Engineer: The target is the DUF551 domain-containing protein from Klebsiella pneumoniae.

Target sequence: MLAAAPHDNPALNSLQSVDSVAGKWIPVSEQMPEVGDIVLTAIGCGVTVGETECTATGFRFFTSVISGRELPATHWMPLPAAPQEVK

Starting minibinder: SREERALEAEITRLTLRILSQGPASATQEVLAALRQHRARVRRSGGRGLARRMRRLLQTLRSIFDRYAAMQ

Folding the sequences together gives this model.
Amino acid sequence: MLAAAPHDNPALNSLQSVDSVAGKWIPVSEQMPEVGDIVLTAIGCGVTVGETECTATGFRFFTSVISGRELPATHWMPLPAAPQEVK
Amino acid sequence: SREERALEAEITRLTLRILSQGPASATQEVLAALRQHRARVRRSGGRGLARRMRRLLQTLRSIFDRYAAMQ
């Protein structure tokens, strides 16, 4: 069968699970959000709320809005409702 | 720490619940609360992080309760 990803590690369940969030995850290698945008970020199986920041050299990275720590996220996704408010 | 990770998971879960189920005004309140929390964490240099996370969770619960009462 295809590769199995175990989900039974209690330490890894301290964050919201990637599998519990509906929507399309965007690889950071394909696209990054605008600086200052608050988005969902994913690393491994964990999800948290991140904000896009920029270094002096122009590289964009994520910081956890909740903890203040830098997030080495591999994927991100827009917040469920915020960017769809067009009339 | 373990407590901080659990709090972050709860905050994330409740944030998503409000954003996916709530009106646009609740979305604006959640974003404002998140930005205010971030500013306080940065100003404190991470001191009292768990206490600040508990306050944020309390604020998010208040927003959720208010939006539910409007229905």

Analyst: All structures, and all verdicts on whether binding rises, falls or holds, are computed rather than measured.

Engineer: With the starting binder as the reference, what does L16F/R42K do?

Analyst: It is predicted to be neutral. In helix 1, L16 rests against target L40 and P80, and the larger phenylalanine also reaches target V21. In helix 2, lysine preserves the positive charge of R42 and its salt bridges to target E51 and E53. Neither substitution is kept.

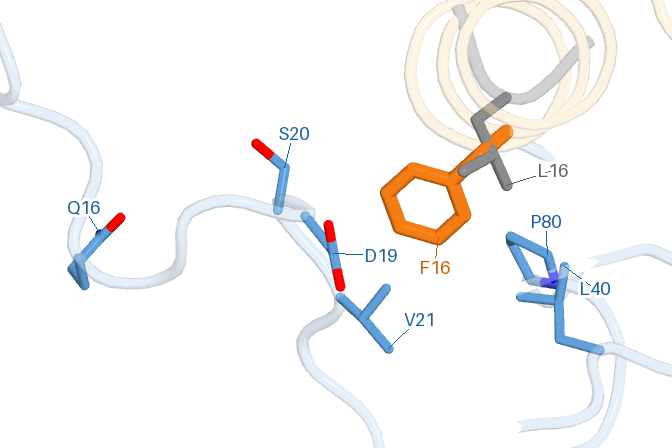
L16F near target V21, L40 and P80, with the old side chain gray, the new one orange and target residues blue. In every panel, a dashed line is a polar contact in that particular model; only those that persist from model to model count as bonds in the text.

Engineer: What about G46R, in a binder loop?

Analyst: That is a large predicted loss. Glycine has no stable contact, whereas arginine hydrogen-bonds to the backbone of target S67, with the binder in a different pose. Glycine allows backbone shapes that other residues resist, so the loop may need that freedom.

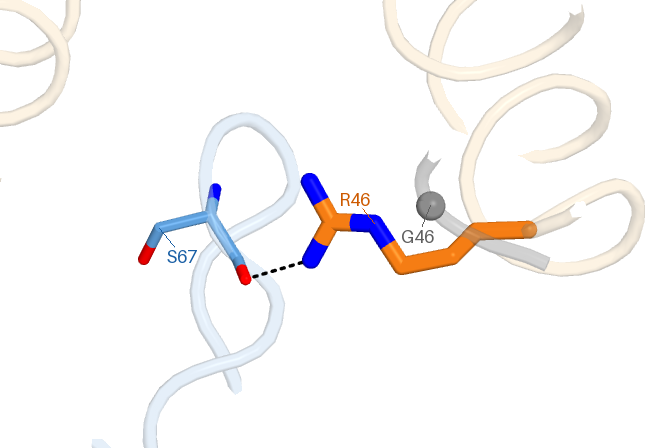
G46R beside target S67, with the old binder overlaid on the new pose.

Engineer: How does E4F/L49V fare?

Analyst: It ranks about level, so the reference stays. Phenylalanine in helix 1 gives up the salt bridge from E4 to target R69, while valine in helix 3 still meets target S67. Binder E8 takes over the bridge and trades its hydrogen bond to target T48 for one to S67, which may compensate.

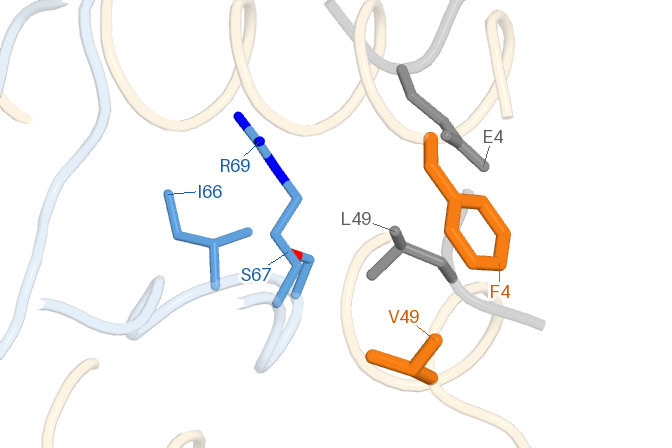
E4F and L49V with target I66, S67 and R69.

Engineer: And A24R, in helix 2?

Analyst: It is predicted to be tolerated, without a gain. Alanine only grazes target E85, and arginine finds no lasting partner despite that nearby opposite charge.

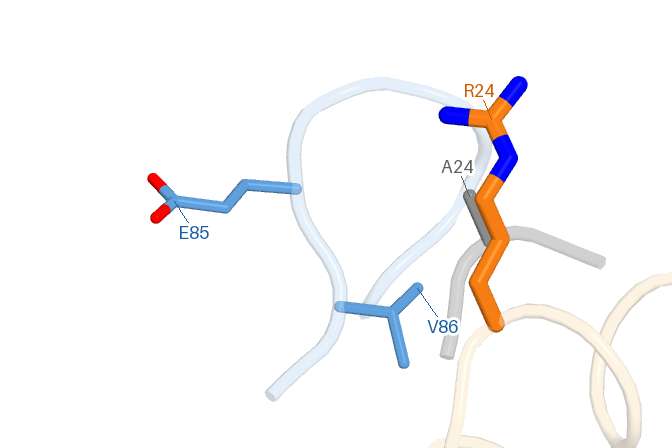
A24R near target E85 and V86.

Engineer: What happens with R5E/A24V?

Analyst: The variant is comparable to the reference. Position 5 in helix 1 has no persistent contact with either charge, and valine loses alanine's faint touch on target E85. Both positions appear peripheral.

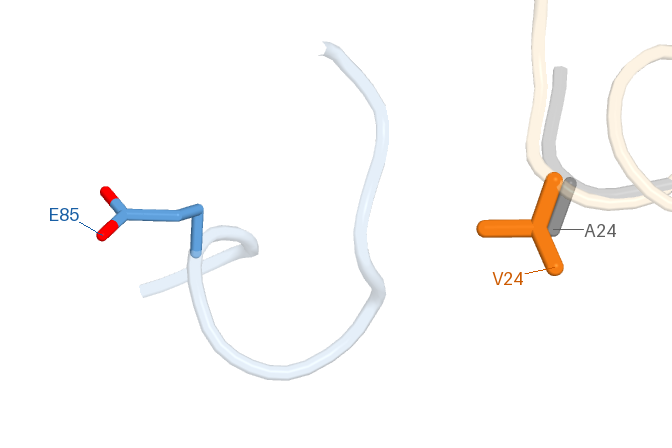
A24V beside target E85.

Engineer: What does T12V do in helix 1?

Analyst: It is predicted to be neutral. Valine replaces threonine's hydroxyl with a methyl, still lies against target V47 and T48, and adds Q16. Binder E8 and R35 lose their packing against target T48 and I38, respectively. A similar branched shape seems sufficient here, though T12 stays.

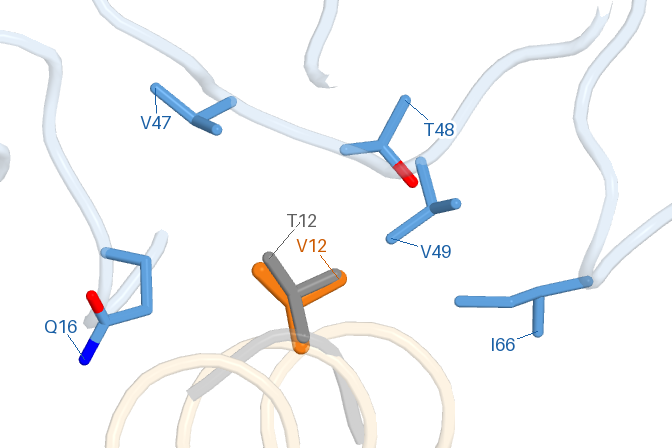
T12V with target Q16, V47 and T48.

Engineer: How about E8Y/R38F?

Analyst: The pair ranks about the same and is not adopted. In helix 1, tyrosine retains the hydrogen bond to target S64, loses the one to T48, and spreads over D8, N13 and S67 as well as T48 and I66. In helix 2, phenylalanine forfeits the salt bridge to target E51 but stays against E51 and V65, adding T63 and G68. Other contacts come and go, including the loss of binder L16 against target P80, so the changes may offset one another.

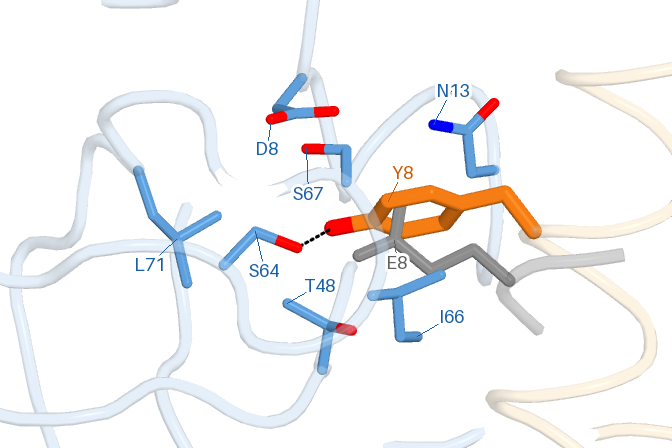
E8Y among target D8, N13, T48, S64, I66 and S67.

Engineer: And R5A alone?

Analyst: It is predicted to be tolerated, with no advantage. Neither side chain engages the target steadily, and the loss of contact between binder R35 and target I38 has no evident cost.

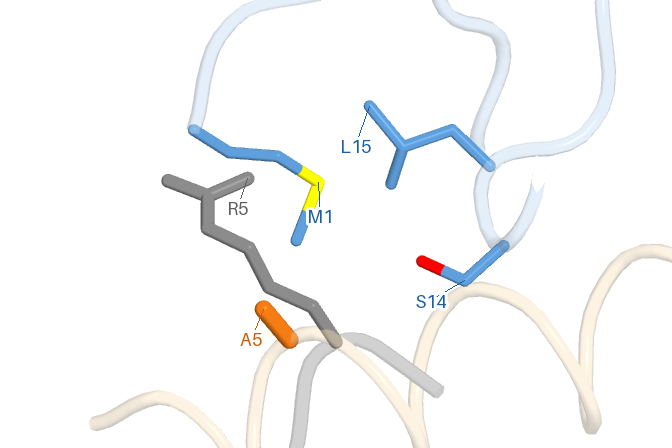
R5A near target M1, S14 and L15.

Engineer: What comes of E8F/I11Y?

Analyst: It is predicted to be severely damaging. In the reference, E8 hydrogen-bonds to target T48 and S64, and both helix 1 residues touch target I66. The variant cannot be placed reliably, so its contacts are unknown. Phenylalanine cannot make those hydrogen bonds, and tyrosine might crowd target I66, but the blame cannot be divided.

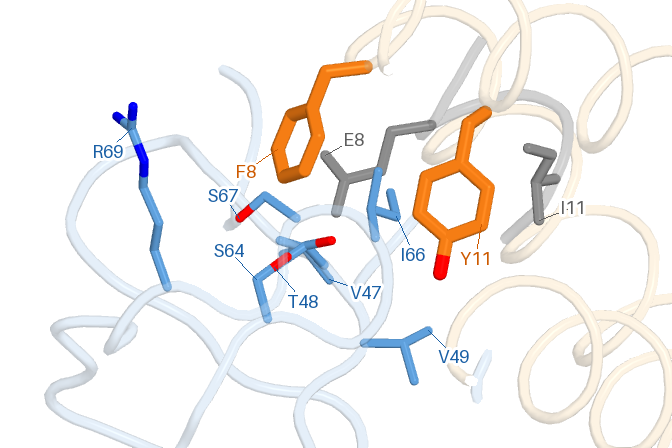
E8F and I11Y with target T48, S64 and I66.

Engineer: What about L34E, in helix 2?

Analyst: It ranks far worse. Leucine sits against target V65, while glutamate holds no stable contact and the binder adopts another pose. A charged group is probably a poor match for this nonpolar surface, since burying it means stripping away water.

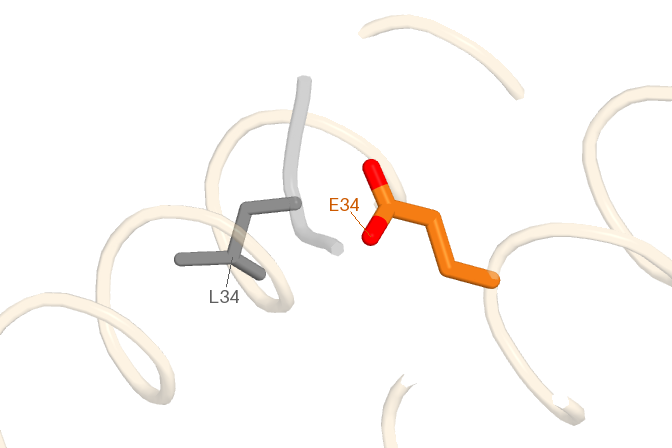
L34E, with the old binder superimposed on the new pose.

Engineer: How does E4S/L49T compare?

Analyst: There is no appreciable predicted change. Serine drops the salt bridge to target R69, and threonine maintains leucine's contact with target S67. The E4 bridge again looks dispensable, and binder position 49 accepts a smaller side chain.

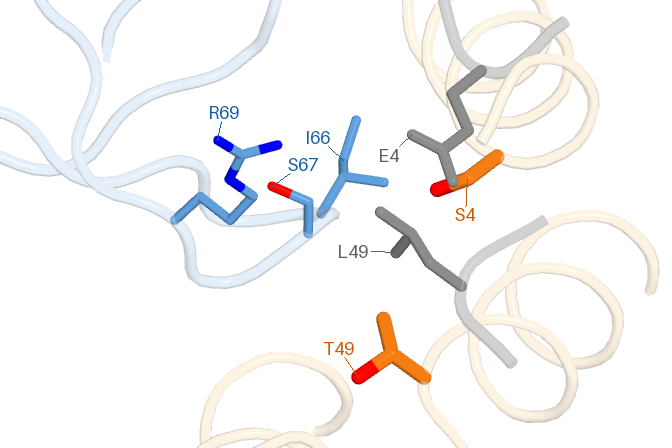
E4S and L49T near target I66, S67 and R69.

Engineer: And A24N?

Analyst: It is predicted to be neutral. Alanine's marginal contact with target E85 disappears, and asparagine, like arginine and valine, establishes nothing in its place.

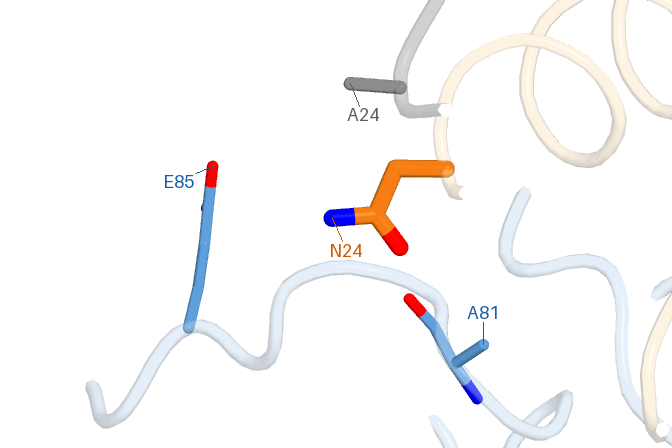
A24N with target A81 and E85.

Engineer: What does R38N do?

Analyst: It ranks alongside the reference, which is still the starting design. Asparagine replaces the salt bridge to target E51 with a hydrogen bond and remains against target V65. A positive charge therefore seems optional here.

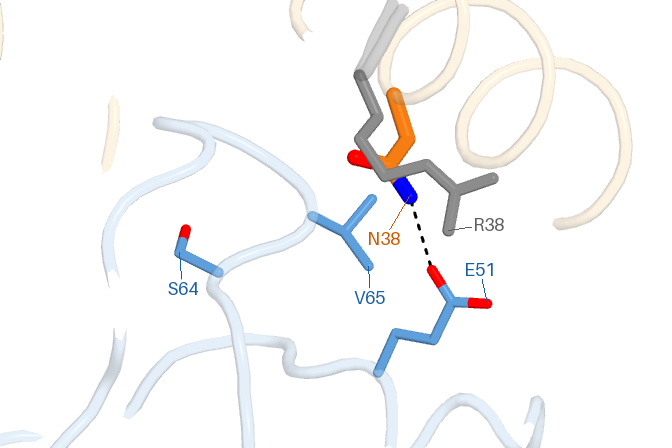
R38N beside target E51, S64 and V65.

Engineer: How does L16V fare?

Analyst: It is predicted to be beneficial and becomes the reference. Leucine touches target L40 and P80, while the shorter valine retains only L40. A compact nonpolar group may settle more comfortably there, but the contacts alone do not explain the gain.

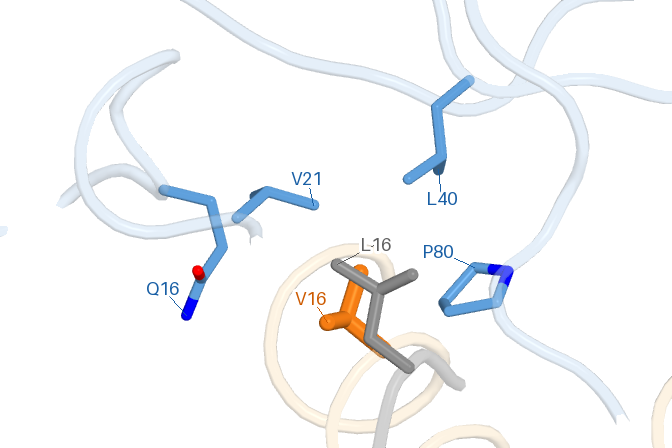
L16V near target Q16, V21, L40 and P80.

Engineer: On that background, what about R13A/G22F?

Analyst: The pair is a predicted gain and joins V16 in the new reference. In helix 1, alanine only brushes target Q16, as arginine does. In the following loop, phenylalanine lightly reaches target A82 and P83, where glycine has no regular contact. Binder R38 also stops packing against target E51. These small changes offer no clear explanation, and neither substitution can be credited alone.

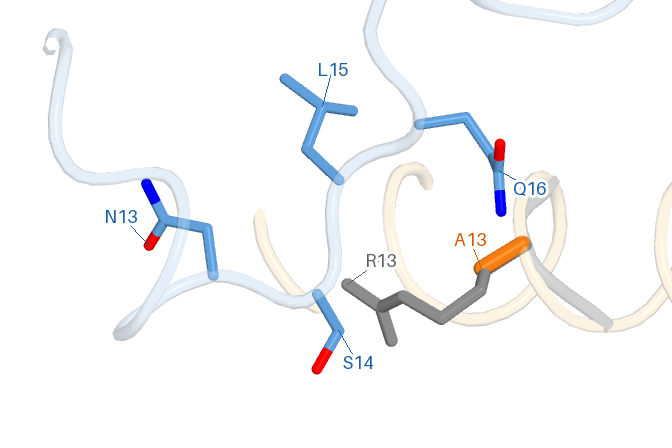
R13A with target N13, S14, L15 and Q16.

Engineer: What happens with L34W?

Analyst: It is predicted to be strongly deleterious. Tryptophan keeps leucine's contact with target V65 and adds I38, V49 and L79. However, binder R35 leaves target I38, binder R38 leaves target V65, and binder R42 loses its salt bridge to target E51. The bulky ring apparently makes its contacts at the expense of the rest of helix 2.

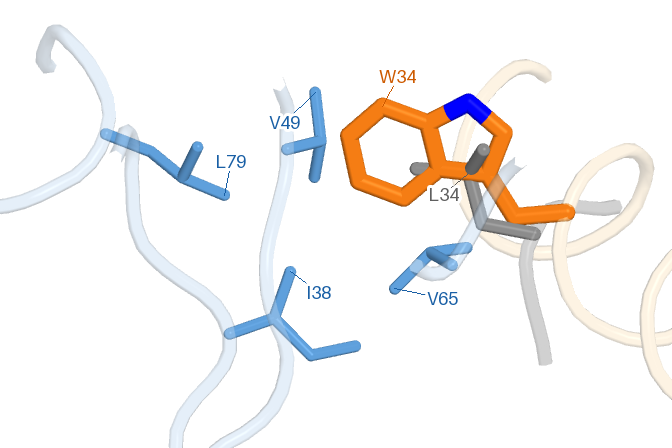
L34W among target I38, V49, V65 and L79.

Engineer: And L19M/M53Q?

Analyst: It is predicted to be tolerated, leaving the reference unchanged. In helix 1, methionine covers target L79 and P80 as leucine does, consistent with their similar nonpolar character. In helix 3, glutamine keeps target I66 but loses S67. Binder R38 regains packing against target E51, while losing its contact with target V65 and its salt bridge to E53.

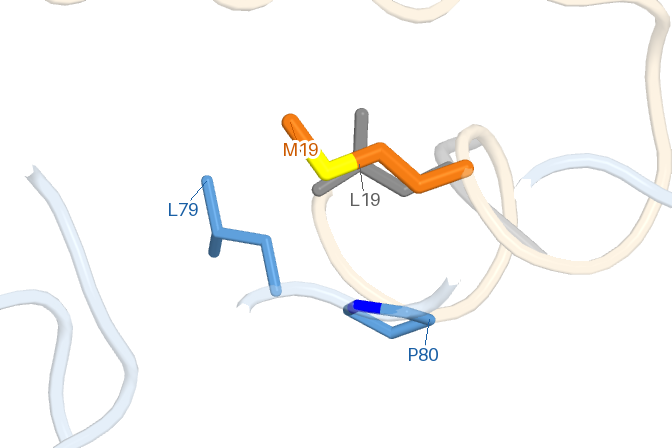
L19M beside target L79 and P80.

Engineer: How does T12Y/T27W do?

Analyst: It ranks much worse. Tyrosine remains against target V47 and T48 but lacks the hydrogen bond to T48 and the Q16 contact that threonine makes in this reference. In helix 2, T27 just skims target A82, whereas tryptophan lies against target L79 and P83. The pose shifts, and binder L31 meets target I38. Added bulk may displace the binder, though either substitution could be responsible.

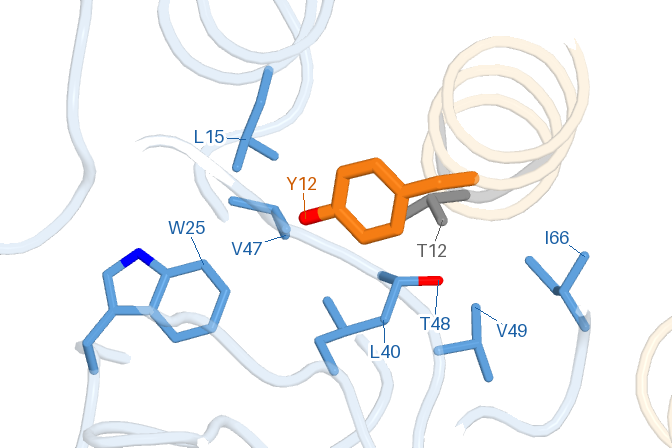
T12Y with target L40, V47, T48 and V49.

Engineer: What about I11L/Q21K?

Analyst: This helix 1 pair is predicted to be neutral and is not kept. Leucine preserves isoleucine's nonpolar contact with target I66, and lysine, like glutamine, hardly reaches target P83.

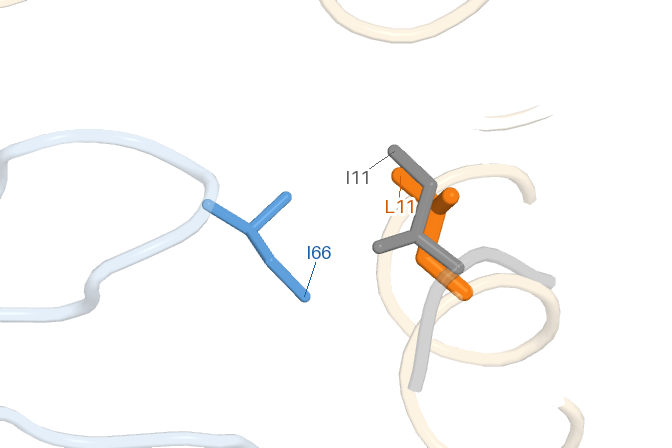
I11L beside target I66.

Engineer: Which design is best overall?

Analyst: The one carrying R13A/L16V/G22F, which ranks far better than the start and has a confidently predicted interface.

Final sequence: SREERALEAEITALTVRILSQFPASATQEVLAALRQHRARVRRSGGRGLARRMRRLLQTLRSIFDRYAAMQ

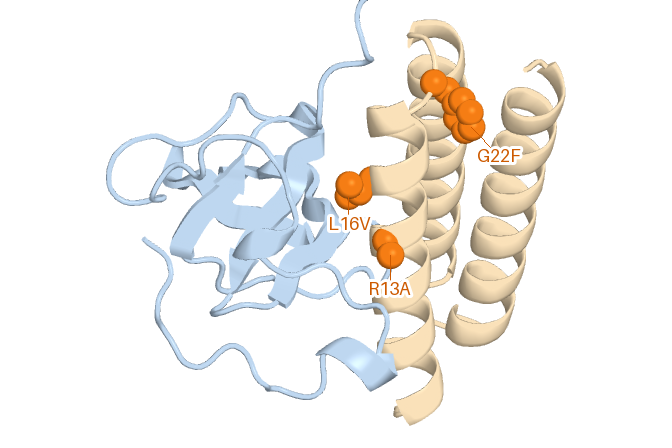
The final complex, with the target pale blue, the binder pale orange and the R13A, L16V and G22F side chains as orange spheres.

Engineer: What does this target want from a binder?

Analyst: The predictions favor a nonpolar face of modestly sized side chains: binder A9 against target L15, I11 against target I66, V16 against target Q16 and L40, L19 against target L79 and P80, and L34 against target V65. Valine is preferred over leucine at binder position 16, and A13 with F22 is favored as a pair. Position 12 suits a small branched residue, threonine or valine, against target V47 and T48.

Polar contacts surround that face in the model. Binder E8 hydrogen-bonds to target T48 and S64, and binder H37 to the backbone of target I66. Binder R38 and R42 meet the acidic patch of target E51 and E53, although position 38 tolerates an uncharged residue. Binder R35 rests on target I38, while binder L49 and M53 cover the target's I66 and S67 region and accept some polarity. Binder positions 4, 5 and 24 appear permissive.

The predictions argue against glutamate or tryptophan at binder position 34, arginine in place of G46, and the aromatic pairs E8F/I11Y and T12Y/T27W. They favor preserving the fit of the whole binder over adding contacts at a single position.